Researcher: An arginine on one of the target's helices reaches between both helices of the binder, meeting acidic and greasy side chains alike. The target is a thioredoxin family protein from Winogradskyella, possibly a single domain of it, and the design is a 64-residue minibinder.

Target sequence: MKKYILIAFLSFFTVDSYAQDIKWEKDYPKALRLAEQSNALLLIYFTDGSQPSIEKNIELNILKSKNFKNTIKKSIIILHIDESLDSRNKDYNRRVLSAYNPYKKFPSVRAILPKSRKATSLLTKFDDKDVENFISELNSLKK

Starting binder: NPPPGLSPAEARRARNAEIAMLREMIALTRRKIARRPPGSEDHLSYLAFLRFFEGELADALAQQ

Computed backbone of the complex, before any changes:
């Protein structure tokens, strides 16, 4: 009887965790700390403002979509690196670009595991199949 | 990981440039830590960031 109460309680919390909104950050040190502390992936979204309609569509209809949130099996924190903005963290943004977007492809996405520093490939095409393949790669990253 | 399509010499130069940048980032991060109150949110964030850069530096040095 007590065991069934615990199981039901745990199932309730598990369902609620999948419904939480993904946290978006613009400050690299904060985003990394939060991702490390929560054992989350850091998903880095690179934009340069050159394609504002496409960038907005990726943000709203892919990265903020219910489908994206529901098909990712890991906790994530999104770090948005927008090269069109004057950044308070330009030195750190320069480093994140050199490490994770060295060919300066915009818009693009890459996810990393902060503790192991393992990373996905860089997503540069956003058709449904490309996004599906990226989610599969992201879900398969191991500590 | 070096980008695909580089010669061995180009790959070495890219790795050396990455190592130099990581040392610069570590030095910058240590200065930011020193100017923050211990235990503040910024201090904790820069400490985590320092560990991350030190890990990246170790990875880069292991590839030489």
């Amino acid at each position: 009887m007590k065991k069934y109460i615990l199981i039901a309680f745990l199932s309730f919390f598990t369902v609620d965790s999948y419904a939480q909104d993904i946290k978006w950050e613009k400050d690299y040190p904060k985003a990394l700390r939060l991702a490390e502390q929560s054992n989350a992936l850091l998903l880095i979204y690179f934009t340069d403002g050159s394609q504002p309609s496409i960038e907005k569509n990726i943000e709203l209809n892919i990265l903020k979509s219910k489908n994206f949130k529901n098909t990712i099996k890991k906790s994530i924190i999104i770090l948005h690196i927008d090269e069109s903005l004057d950044s308070r963290n330009k030195d750190y943004n320069r480093r994140v670009l050199s490490a994770y977007n060295p060919y300066k492809k915009f818009p693009s996405v890459r996810a990393i595991l902060p503790k192991s520093r393992k990373a996905t490939s860089l997503l540069t095409k956003f058709d449904d199949k490309d996004v599906e393949n990226f989610i599969s790669e992201l879900n398969s990253l191991k500590k | 990981n070096p980008p695909p399509g580089l010669s061995p010499a180009e790959a070495r130069r890219a790795r050396n440039a990455e190592i130099a940048m990581l040392r610069e980032m570590i030095a910058l991060t240590r200065r930011k830590i020193a100017r923050r109150p211990p235990g503040s949110e910024d201090h904790l964030s820069y400490l985590a960031f320092l560990r991350f850069f030190e890990g990246e530096l170790a990875d880069a040095l292991a590839q030489q």

What surrounds that arginine?

Modeller: It is the target's Arg95, paired with the binder's Glu18 and Glu56. Nearby, the target's Tyr28, Pro29, Leu32 and Tyr92 offer a hydrophobic surface, while its Arg33, Arg94 and Arg117 add positive charge. All structures and outcomes here are computed predictions, with no experimental check behind them.

Researcher: The starting design is our baseline. What happens with L44A and D59N, both in the binder's second helix?

Modeller: Predicted affinity decreases sharply. Leu44 lies against the target's Arg33 in the baseline, and Asp59 forms a salt bridge with its Arg117. Alanine shortens one side chain and asparagine neutralizes the other. The variant has no reliable placement on the target, and the two effects cannot be separated.

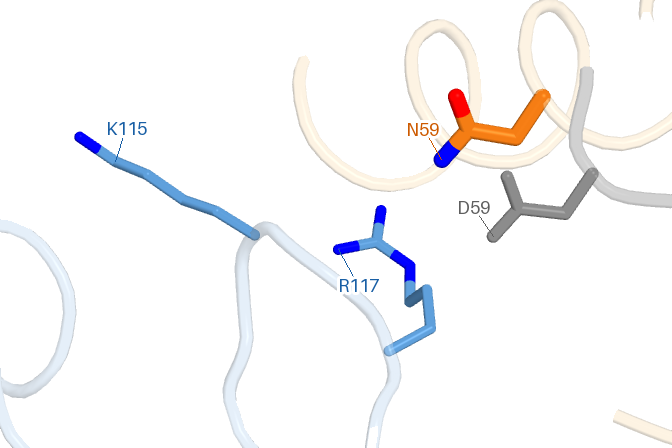
D59N beside the target's Lys115 and Arg117, with the old side chain gray, the new one orange and target residues blue. These views use one predicted model apiece and draw its polar contacts as dashes; the description keeps to bonds found in a majority of the models.

Researcher: What about G55Y, in the same helix?

Modeller: It comes out far behind in the prediction. Gly55 only grazes the target's Arg117, and with tyrosine the binding arrangement becomes uncertain. A large ring may not fit where the helix passes so close to that arginine.

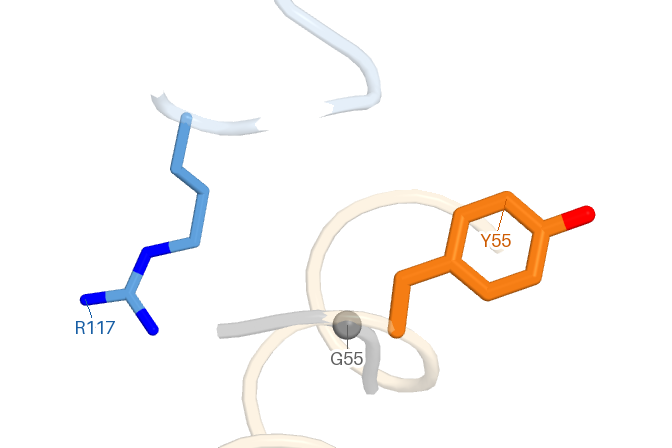
G55Y and the target's Arg117.

Researcher: And S45L together with E56R?

Modeller: That round brings a large drop in predicted affinity, with no dependable pose. Ser45 sits against the target's Pro29 and Arg33. Glu56 pairs with the target's Arg95, hydrogen bonds to Tyr100 and rests on Arg117. A positive charge between those arginines plausibly repels them, although the bulkier leucine could also contribute.

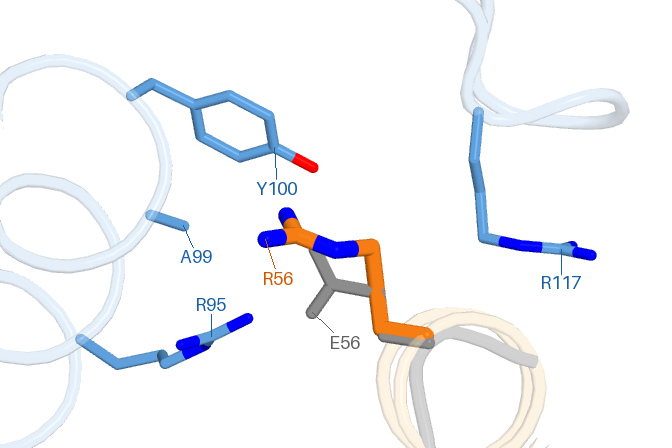
E56R laid onto the earlier design's pose, with the target's Arg95, Ala99, Tyr100 and Arg117.

Researcher: How does E41M fare, near the start of that helix?

Modeller: Far behind the baseline in the prediction. Glu41 makes a salt bridge with the target's Arg33, which uncharged methionine cannot do, and the variant cannot be positioned with confidence. As this is a lone swap, it suggests that the charge pair helps hold the binder in place.

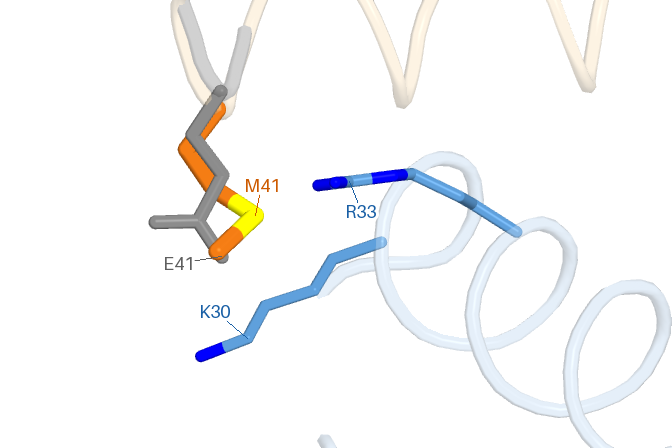
E41M laid onto the earlier design's pose, near the target's Lys30 and Arg33.

Researcher: What does M21F in the first helix do alongside E56N?

Modeller: Predicted affinity decreases steeply, and the pose is again unresolved. Flexible Met21 lies across the target's Arg94, Arg95 and Ser98, where a rigid ring might fit awkwardly. Asparagine at binder position 56 is shorter than glutamate and lacks its charge. Either swap could be responsible.

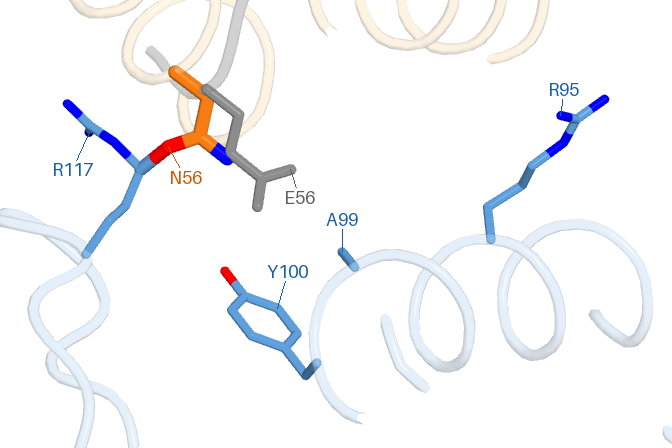
E56N among the target's Arg95, Ala99, Tyr100 and Arg117.

Researcher: Suppose the pair is R51N and E56Q.

Modeller: The prediction puts it well behind. Arg51 pairs with the target's Glu36, whereas Asn51 finds no lasting partner. Gln56 hydrogen bonds to the target's Arg95 and Tyr100, but the salt bridge is gone, and the binder's Glu18 also stops packing against Arg95. Lost charge pairing is a likely cause, though we cannot say which pair matters more.

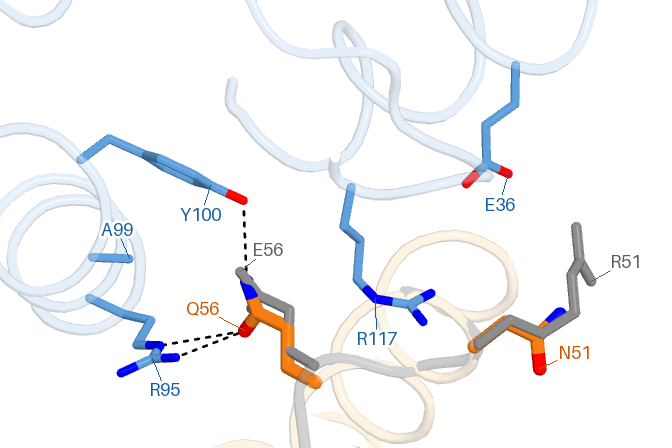
E56Q and R51N with the target's Glu36, Arg95, Ala99, Tyr100 and Arg117.

Researcher: What about M25F with T29K, both in the first helix?

Modeller: There is a large decrease in predicted affinity. Met25 fits against the target's Asp91, Tyr92 and Arg95, and Thr29 hydrogen bonds to that same tyrosine. The replacements are bulkier and may crowd it, but without a trustworthy pose that remains a guess.

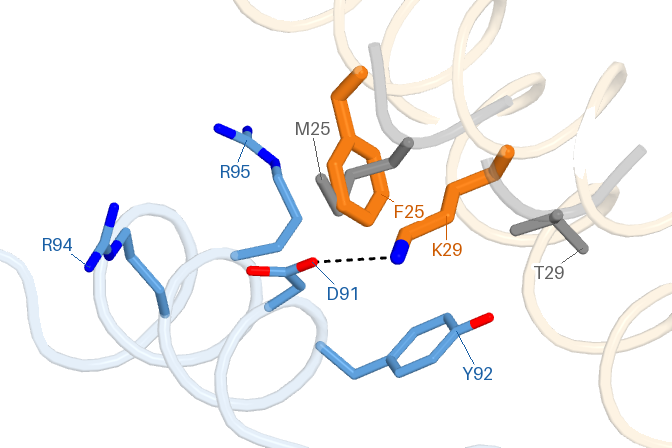
M25F and T29K facing the target's Asp91, Tyr92, Arg94 and Arg95.

Researcher: How do E18D and S45D do, one in each helix?

Modeller: They come out ahead in the prediction, and the pair becomes the baseline. Asp18 keeps the salt bridge to the target's Arg95, without the packing that glutamate provides. Asp45 retains serine's contacts with the target's Pro29 and Arg33, reaches Lys30 and adds a salt bridge to Arg33. That extra pairing may outweigh having the target's like-charged Asp27 nearby, but neither swap is tested alone.

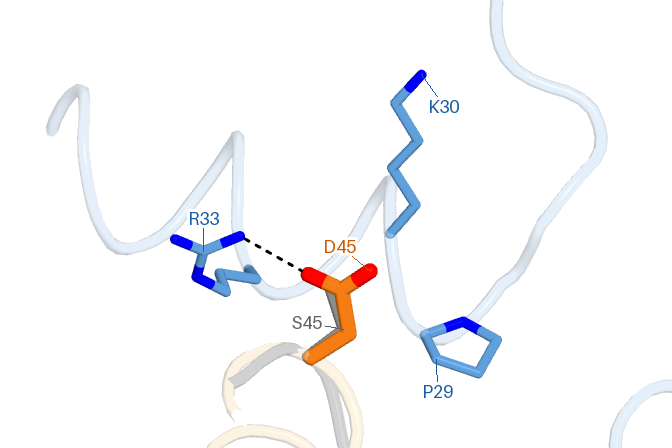
S45D beside the target's Pro29, Lys30 and Arg33.

Researcher: On that baseline, what does A48V do in the second helix?

Modeller: Predicted affinity is essentially unchanged, so alanine stays. Valine keeps alanine's contact with the target's Arg33 and extends to Glu36, while the binder's Leu44 loses its contact with Arg33. The gain and loss may simply cancel.

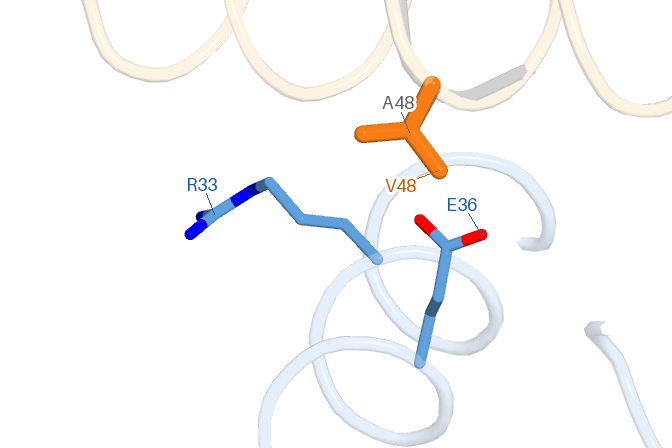
A48V with the target's Arg33 and Glu36.

Researcher: And its neighbour, with F49I?

Modeller: Predicted affinity increases, and Ile49 joins the baseline. It touches the same target residues as phenylalanine: Tyr28, Pro29, Leu32 and Tyr92. Elsewhere, the binder's Phe53 gains contact with the target's Tyr28, while Asp45 gives up its packing on Arg33 but keeps the salt bridge. Perhaps the smaller, branched side chain lets the helix settle more snugly into this hydrophobic patch.

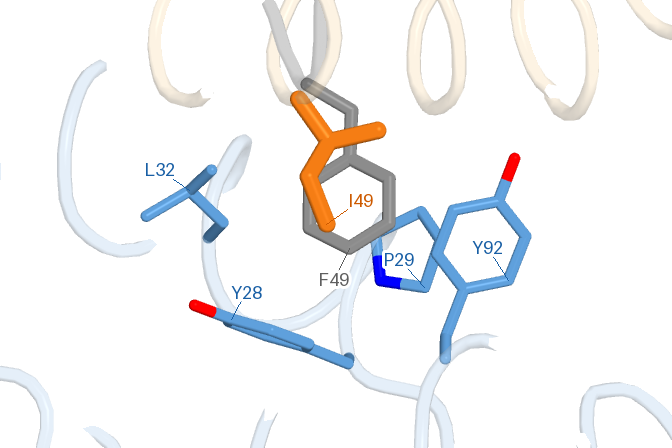
F49I against the target's Tyr28, Pro29, Leu32 and Tyr92.

Researcher: What comes of M21S plus L44S?

Modeller: The prediction is about level, and neither is kept. Ser21 trades methionine's broad packing for a hydrogen bond to the target's Arg95, and Ser44 only brushes Arg33. The binder's Glu24 loses its salt bridge to the target's Arg94, but Asp45 regains packing on the target's Arg33 and Phe52 reaches its Tyr100. These adjustments may compensate for the smaller side chains.

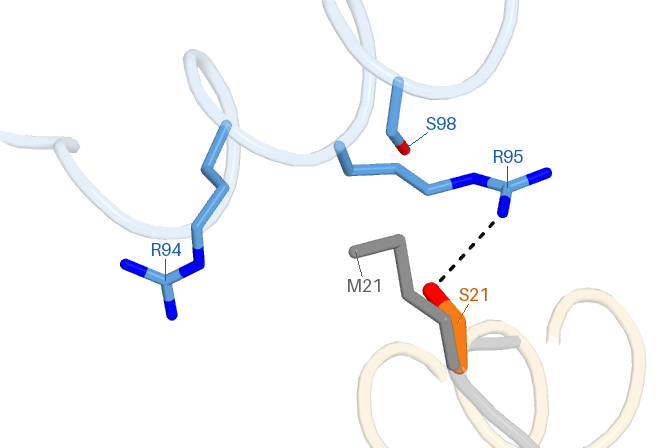
M21S near the target's Arg94, Arg95 and Ser98.

Researcher: And M21H with L44Q at those same positions?

Modeller: Again predicted affinity hardly moves, and the baseline stands. His21 lies against the target's Arg94 and Arg95, as methionine does, and hydrogen bonds to Ser98. Gln44 skims the target's Arg33 and Gln37. The binder's Pro3 picks up the target's Tyr103, and Asp45 packs against Arg33 again. Position 21 evidently can accommodate a polar ring.

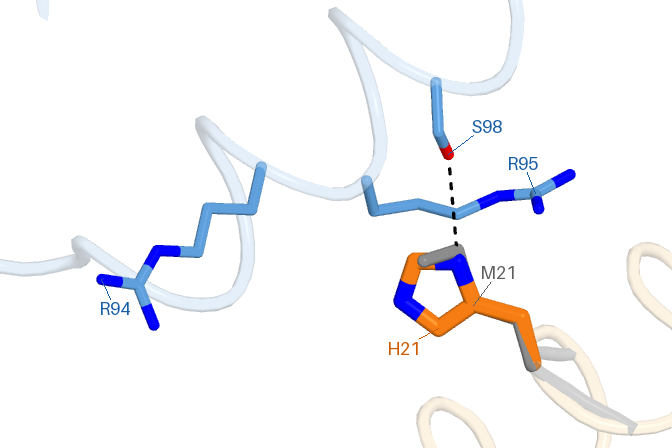
M21H with the target's Arg94, Arg95 and Ser98.

Researcher: What does L44Q do alone?

Modeller: It ties with the baseline in the prediction, so leucine remains. Glutamine gives up leucine's packing on the target's Arg33 for glancing contact with Arg33 and Gln37. That packing therefore seems dispensable. This points toward D59N as the cause of the first round's drop, although alanine is a different replacement and the baseline has since changed.

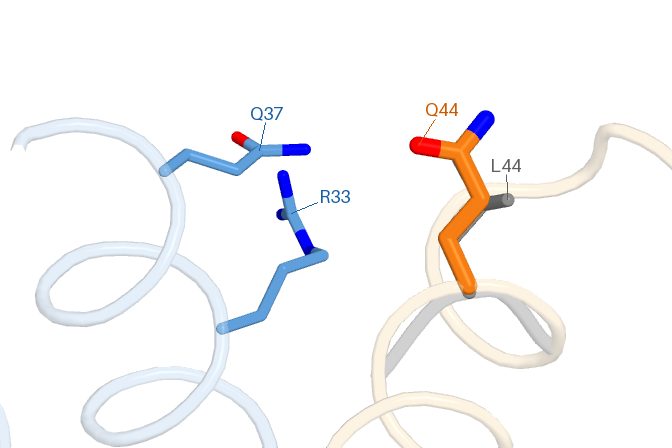
L44Q beside the target's Arg33 and Gln37.

Researcher: Back in the first helix, how does L22F fare?

Modeller: It falls far behind in the prediction. Leu22 rests on the target's Arg95, but Phe22 holds no consistent contact. The binder's Asp18 and Glu24 lose their salt bridges to the target's Arg95 and Arg94, and Met21 leaves its Ser98. The binder's Glu56 gains a bridge to the target's Arg117, but the binder's Arg36 approaches the like-charged target Arg88. The ring seems to unseat the first helix.

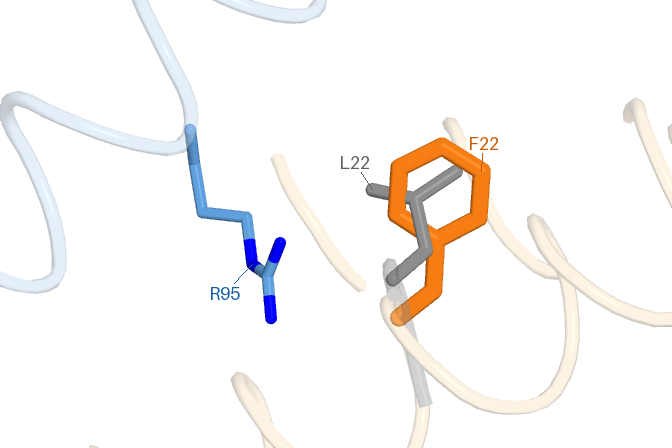
L22F and the target's Arg95.

Researcher: And L22E?

Modeller: Predicted affinity decreases, though less severely, and leucine is retained. Glu22 both packs and forms a salt bridge with the target's Arg95, yet the binder's Asp18 loses its own bridge there. Met21 and Met25 come away from the target's Ser98 and Asp91. The binder's Lys32 gains polar contacts with the target's Asn89 and Asp91, while its Arg36 again nears the target's Arg88. Both replacements disturb neighbouring contacts, suggesting that leucine's fit keeps this helix seated.

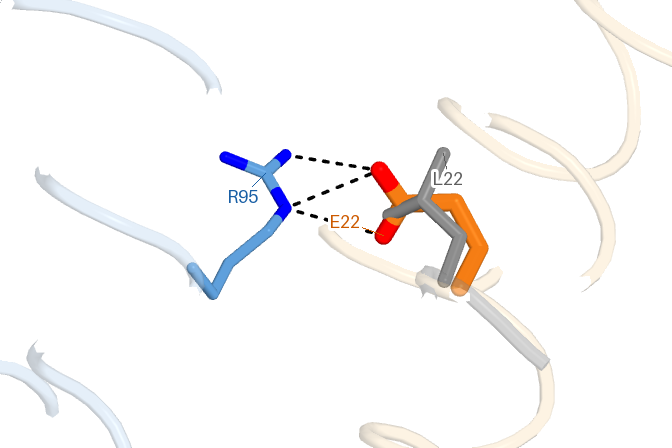
L22E and the target's Arg95.

Researcher: What happens when L44Q and A48V are combined?

Modeller: The prediction shows no real difference, so neither is adopted. Gln44 makes only faint contact with the target's Arg33, while Val48 packs against Arg33 and Leu32. The binder's Asp45 recovers its packing on Arg33, but Gly55 loses a backbone hydrogen bond to the target's Arg117, and Glu56 no longer rests on that arginine. Contacts shift without an apparent net benefit.

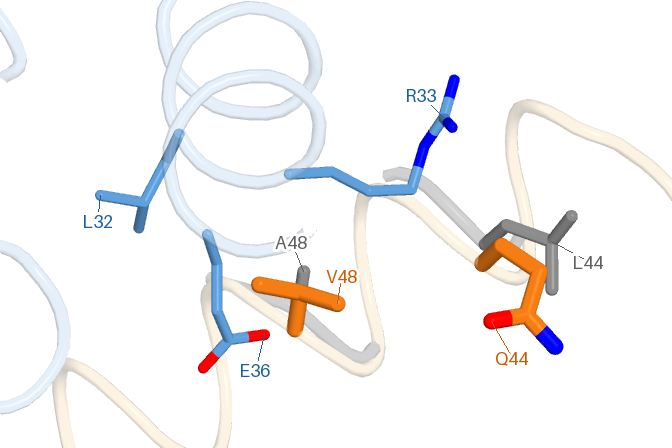
A48V and L44Q with the target's Leu32, Arg33 and Glu36.

Researcher: Which design is best overall?

Modeller: The one carrying E18D, S45D and F49I. It comes out far ahead of the start in the prediction, and its interface is modelled with confidence.

Final binder: NPPPGLSPAEARRARNADIAMLREMIALTRRKIARRPPGSEDHLDYLAILRFFEGELADALAQQ

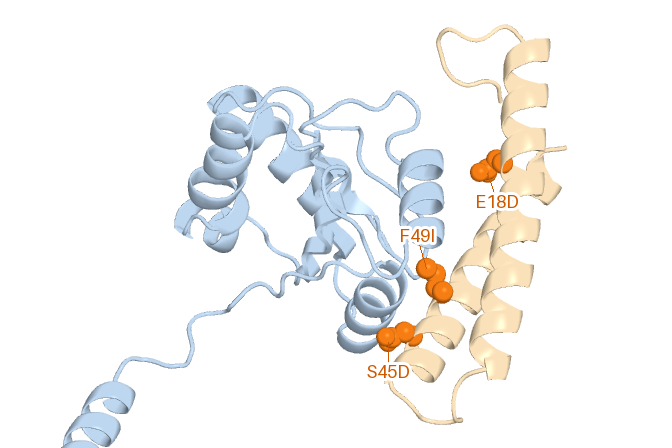
The whole final complex, with the target pale blue, the binder pale orange and side chains that differ from the start as orange spheres.

Researcher: So what does this target want from a binder?

Modeller: The predictions favor a well-fitted hydrophobic centre bordered by acids that meet the target's arginines. On the binder, Glu41 and Asp45 pair with the target's Arg33, Asp18 and Glu56 with its Arg95, and Asp59 with its Arg117. The evidence is cleanest for Glu41, since the others change only in combination. The binder's Arg51 supplies the opposite charge for the target's Glu36 in the starting design and is also worth preserving.

In the centre, the predictions prefer isoleucine to phenylalanine at binder position 49, and leucine at 22. The binder's Met25, Thr29 and Phe53 meet the target's Tyr92, and Phe52 covers its Leu32, Ile112 and Pro114, though the individual contributions are untested. Binder positions 21 and 44 tolerate some polar side chains, and 48 accepts alanine or valine.

The predictions argue against removing the acids that face arginines and against large rings at binder positions 22 and 55. They also discourage judging a swap by its own contacts alone, because a new salt bridge can come at the expense of those around it.